Side-chain replacements in a nanobody against a bacterial OmdA domain protein

The target is a bacterial OmdA domain containing protein: MTENALVLADVAAWRAWLAEHHDTARDVWLMIAKKNSRAATVTLDEALDEALCHGWIDSHRRAYDGDYYLQRYSPRTRRSPWSRINVAKAEALTSAGRMRPAGRAAVESAKTDGRWPT

The starting nanobody, numbered sequentially along its chain: EVQLVESGGGLVQPGGSLRLSCAASGFTFSYYLTSWVRQAPGKGLEWIGRILGGGTADYNPSLKSLVTISRDNSKNTLYLQMNSLRAEDTATYYCATLLVVHITEGLREYWGQGTTVTVSS

The two are predicted to dock like this:
Amino acid sequence: MTENALVLADVAAWRAWLAEHHDTARDVWLMIAKKNSRAATVTLDEALDEALCHGWIDSHRRAYDGDYYLQRYSPRTRRSPWSRINVAKAEALTSAGRMRPAGRAAVESAKTDGRWPT
Amino acid sequence: EVQLVESGGGLVQPGGSLRLSCAASGFTFSYYLTSWVRQAPGKGLEWIGRILGGGTADYNPSLKSLVTISRDNSKNTLYLQMNSLRAEDTATYYCATLLVVHITEGLREYWGQGTTVTVSS
């Protein structure tokens, strides 16, 4: 079990956490409410969109209980692949003016070293 | 240490209004949802509502017209505004939150001690 587990109430909380920690934290696990739960957290889709804005990406997922699962996020590395879905998301986020400097840097790095699908 | 402390309770006449406060400390308040719950004498717990870090609130449908939940993240304070109070609103009112403090304990509920509201003529 990781020591960096958070149960964030909404995307505003996740955005604030990323703004403060995106360049110093090694990773974090978010508790994400399951779709059939009455629990409320940042949603899976919201969490990924905001992570991309800060040059972060999702990875491993773990079970927790009947109401939550754990989803890991970490900074992209120079080996992090870019799926076509995530390319489309990053382009939409850029067009919406949501990409932060770290997210833009991750995109430029991928374009430079051939990890950005054409 | 995670702490929640309710205040603002007291005696109020039927038809009156009260605003309860919940002071939070020991955690980053704006990250976590917080809830109001009440317990009338001799009854079970009744969920009033919750408010997310960004200020969106969800309410118990049976109480929605009578209450408003708000938060001031700069003061680490949660509020419950109650209007048109009736004798049946007599209860102890609690604020609560969910968070992880220690990984070995996992997700835990944290509750205040409560503040008592008595609606009586």

All structures and binding effects here are computed, not measured.

It is through Y31L that the binder is first modified, and its predicted affinity falls sharply. In the binder's CDR1, Y31 rests against target L8, A13 and W17 and forms a backbone hydrogen bond with target A9. With leucine, the binder has no reliable placement, suggesting that a smaller aliphatic group cannot stand in for the ring. The start remains the running best.

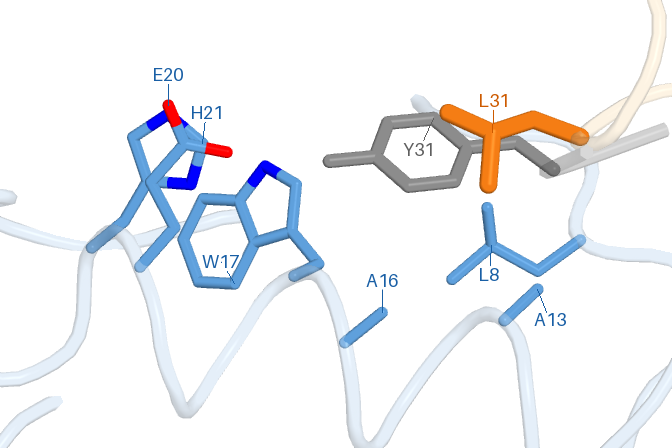
Y31L near target L8, A13 and W17, with the old side chain gray, the new one orange and target residues blue. Here and below, any dashes link polar atoms that lie close in one sampled model; the text counts only contacts that most of the models share.

Against the running best, the candidate with L52I and G54Y is predicted to do far worse. Both original CDR2 residues meet target D10, L52 by packing and G54 through a backbone hydrogen bond. The added branching or bulk may crowd this spot, but the new complex is too uncertain to tell.

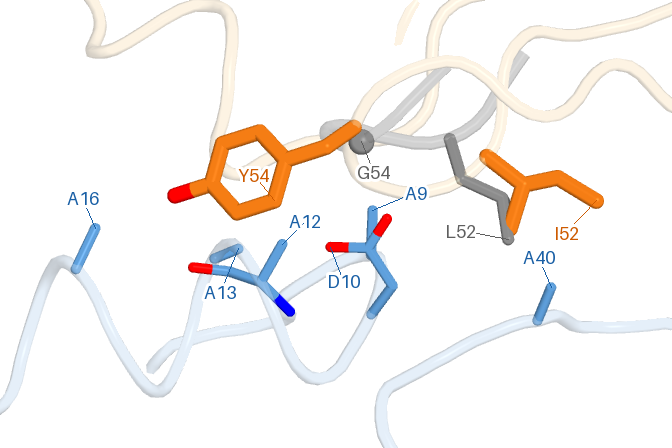
L52I and G54Y, overlaid on the earlier pose, near target A9, D10 and A12.

When introduced into this binder, L107F severely impairs predicted binding. L107, in CDR3, nestles among target V7, M31, Y64 and Y68, and its backbone hydrogen-bonds to that Y64. Phenylalanine is also hydrophobic, yet yields no dependable complex, so shape probably matters here.

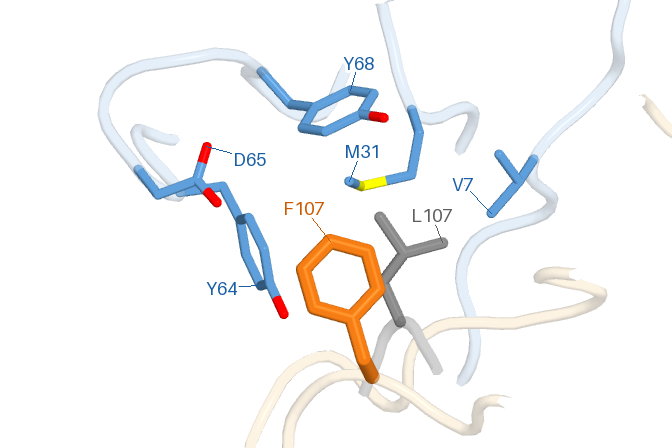
L107F among target V7, M31, Y64 and Y68.

With L98I and E105G, expected affinity drops steeply. Binder L98 only grazes target V7 and Y68, and binder E105 has no lasting contact. The candidate finds no clear docking position, which these sparse contacts do not explain.

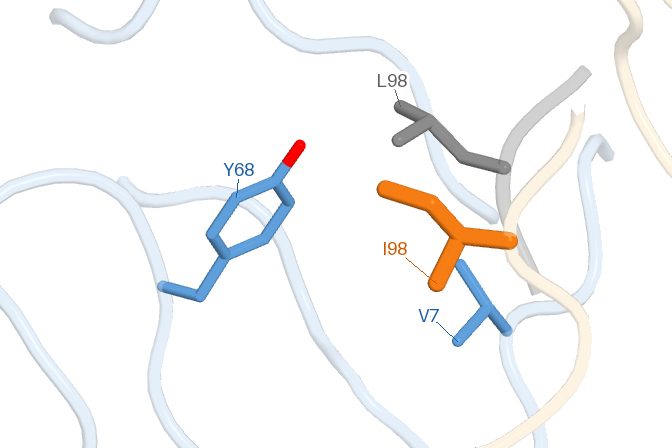
L98I beside target V7 and Y68.

The Y32T candidate is predicted to underperform the running best by a wide margin. Binder Y32 lies against target V7, and with threonine no convincing pose emerges. The shorter side chain may be unable to cover that hydrophobic residue.

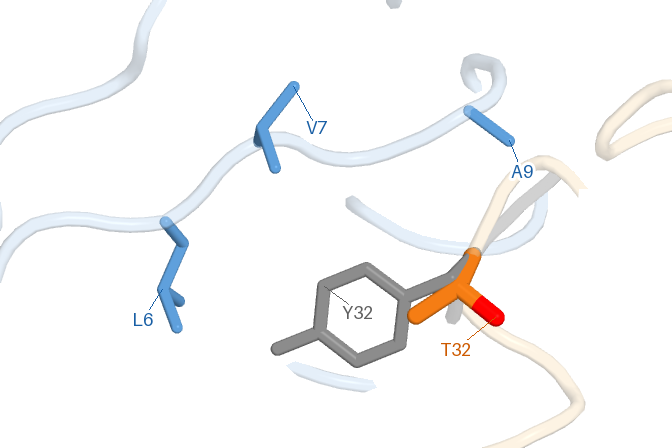
Y32T, overlaid on the earlier pose, near target L6, V7 and A9.

Introducing G54A improves predicted binding. The binder's new alanine keeps the backbone hydrogen bond to target D10, so contacts alone do not explain the gain. Alanine is less flexible than glycine and may steady CDR2 while adding little bulk. This candidate becomes the running best.

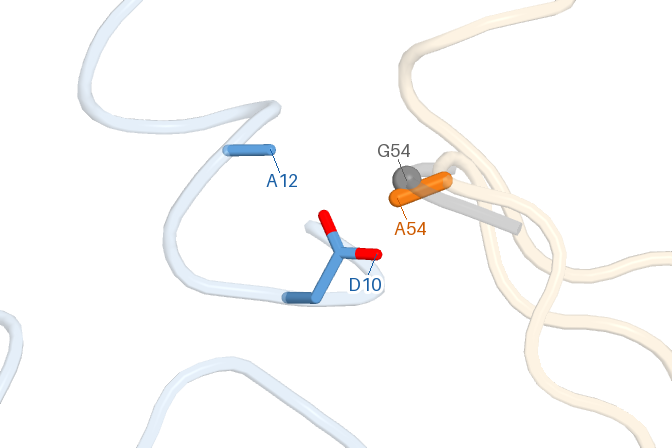
G54A beside target D10 and A12.

The binder is next modified through T104E and L107A, and its computed affinity plunges. Binder T104 has no consistent partner, whereas L107 sits in the target's hydrophobic patch around M31 and Y64. No trustworthy pose remains. Alanine plausibly leaves the patch underfilled, although the new charge may contribute.

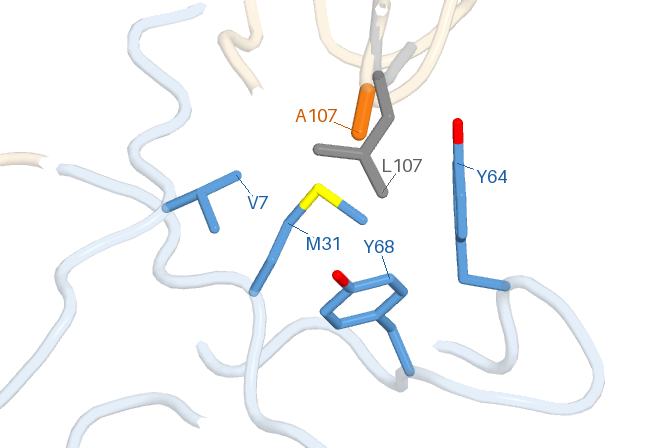
L107A among target V7, M31, Y64 and Y68.

Compared with the running best, V100L fares far worse in the predictions. Binder V100 presses against target A5 and M31, and the leucine version cannot be placed reliably. The site may lack room for a longer side chain, or favor valine's branching close to the backbone.

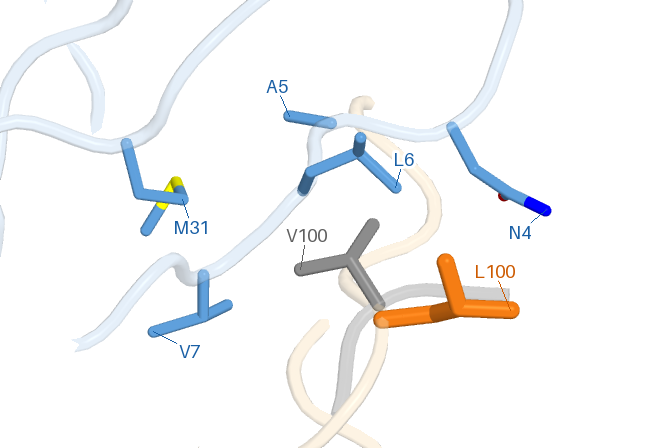
V100L near target A5, L6, V7 and M31.

When introduced together, S30R and L99F strengthen modelled binding. Binder S30 only brushes target A13, but arginine reaches along the helix to lie against target A16 and form a salt bridge with target E20. Binder F99, like the leucine before it, just skims target V7.

Elsewhere, binder Y31 gains contact with target A16 and a hydrogen bond to E20, binder V100 picks up target L6, and binder I103 loses target A5. The charge pairing is a plausible cause, but neither replacement is tested alone. Both are carried forward.

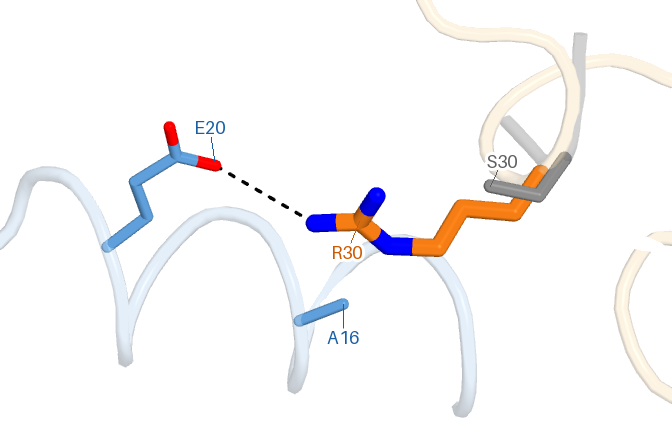
S30R beside target A16 and E20.

Through L52K and H102T, the binder's predicted affinity rises. Lysine keeps the leucine's packing against target D10 and brings a positive charge near that acid, though no salt bridge appears. Threonine keeps the contact with target T2 but gives up histidine's hydrogen bond to target N4, and binder Y31 loses its bond to target E20. Better charge matching may outweigh these losses, but the two effects cannot be separated. Both replacements join the running best.

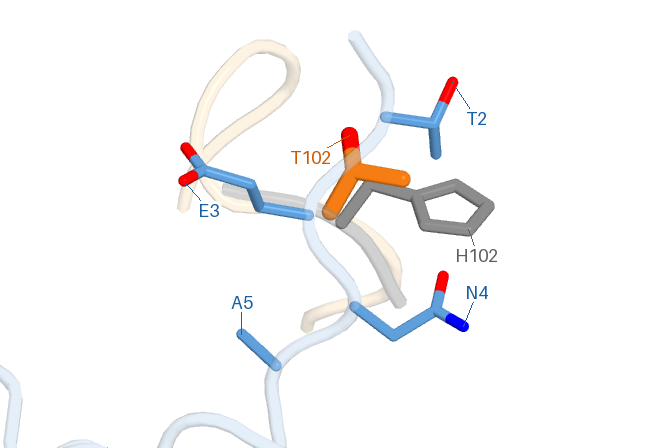
H102T near target T2, E3 and N4.

The candidate with Y31P and L98I is predicted to trail far behind the running best. It has no credible pose. Proline removes the binder ring that covers target L8, A13, A16 and W17, and its constrained backbone, lacking an amide hydrogen, may disturb the pairing with target A9. Binder L98 is peripheral, but L98I also features in an earlier steep loss and could share the blame.

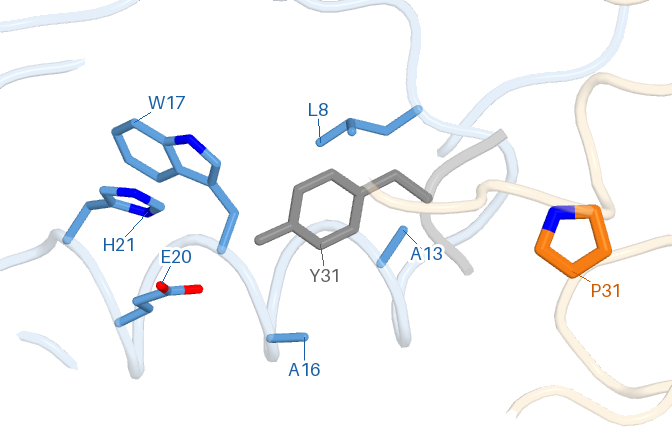
Y31P, overlaid on the earlier pose, near target L8, A13, A16 and W17.

Adding V101I and T102H impairs expected binding. Binder I101 preserves the backbone hydrogen bond with target A5, while histidine trades threonine's packing against target T2 for glancing contacts with T2, N4 and A5. The larger residues may fit the target's N-terminal stretch less snugly, and neither is kept.

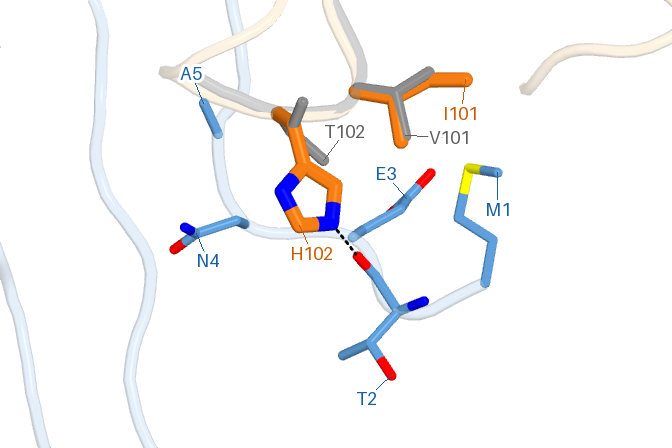
V101I and T102H along target T2, E3, N4 and A5.

Modified through R30F and G106R, the binder loses much of its predicted affinity. In the running best, R30 now only brushes target A13, A16 and E20, whereas phenylalanine settles against target A12, A13 and A16. Binder position 106 grazes target Y64 either way. Binder K52 gains contact with target A9 and binder E105 a backbone hydrogen bond to target Y64, but binder G53 loses its bond to target D10. That loss, the missing charge at 30 or reduced flexibility at 106 could outweigh the extra packing.

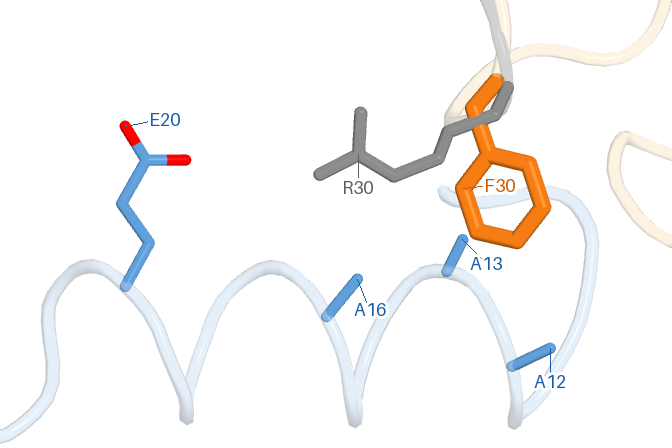
R30F near target A12, A13, A16 and E20.

Set against the running best, T102G roughly matches it in predicted binding. Glycine gives up the contact with target T2, and backbone hydrogen bonds vanish between binder V101 and target A5 and between binder I103 and target E3. This edge of the interface seems to tolerate loosening. The running best keeps T102.

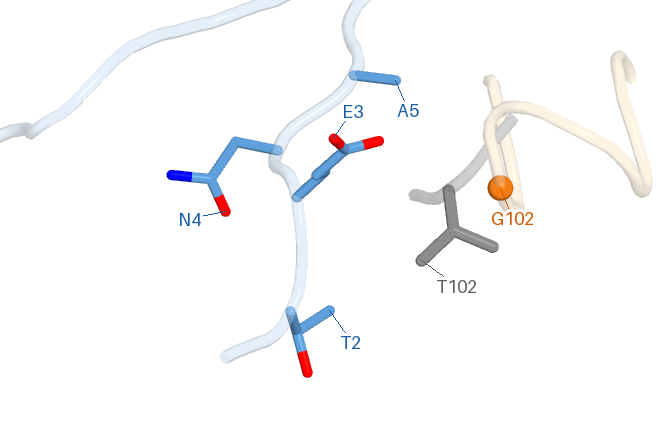
T102G near target T2, E3 and A5.

When introduced into the binder, V100D greatly weakens computed binding. V100 is tucked against target A5, L6, V7 and M31, and aspartate leaves no well-defined complex. Burying a charge among these nonpolar residues is probably too costly.

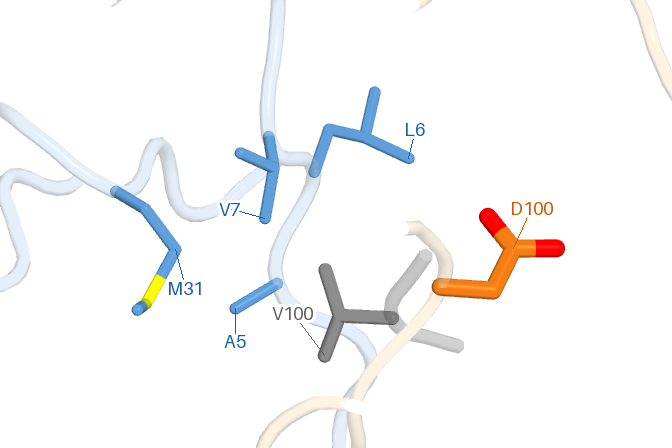
V100D among target A5, L6, V7 and M31.

With R30S and K52L, both returns to starting residues, predicted affinity falls. Serine retains only a light touch on target A13, losing arginine's reach to target A16 and E20, while leucine contacts target A9 as well as D10. The pair removes positive charges near two target acids, which supports a role for charge without showing which position matters more.

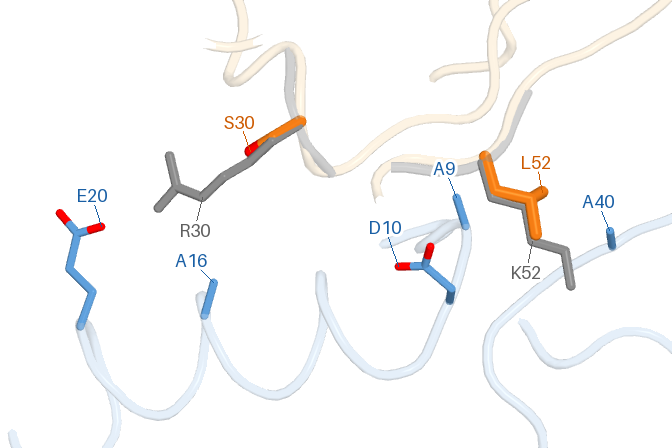
R30S and K52L near target A9, D10, A16 and E20.

The best design overall carries S30R, L52K, G54A, L99F and H102T. It is predicted to bind far better than the start, with moderate confidence in the modelled interface.

Its sequence is: EVQLVESGGGLVQPGGSLRLSCAASGFTFRYYLTSWVRQAPGKGLEWIGRIKGAGTADYNPSLKSLVTISRDNSKNTLYLQMNSLRAEDTATYYCATLFVVTITEGLREYWGQGTTVTVSS

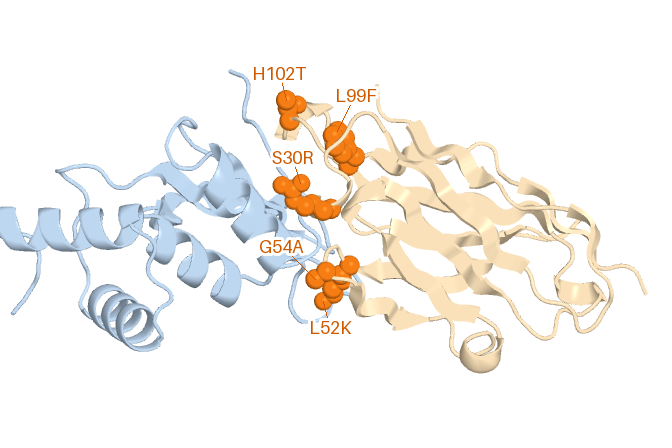
The final complex, with the target pale blue, the binder pale orange and side chains that differ from the start as orange spheres.

Against this target, the predictions favor closely fitted hydrophobic side chains at the binder's core positions: tyrosine at 31 against target L8 and the helix bearing W17, tyrosine at 32 over target V7, valine at 100 against target A5 to V7 and M31, and leucine at 107 beside target Y64 and Y68. Around them, binder I103 lies against target E3, W29 and L70, binder R50 bonds to the backbone of target R38, and the backbones of binder G53 and A54 hold target D10.

They also favor alanine over glycine at binder position 54 and, more tentatively, positive side chains at 30 and 52 near target E20 and D10. Binder position 102 accepts threonine or glycine. The changes to avoid are removing the binder's rings at 31 and 32, lengthening or charging its valine at 100, and resizing its leucine at 107, even when the replacement looks conservative.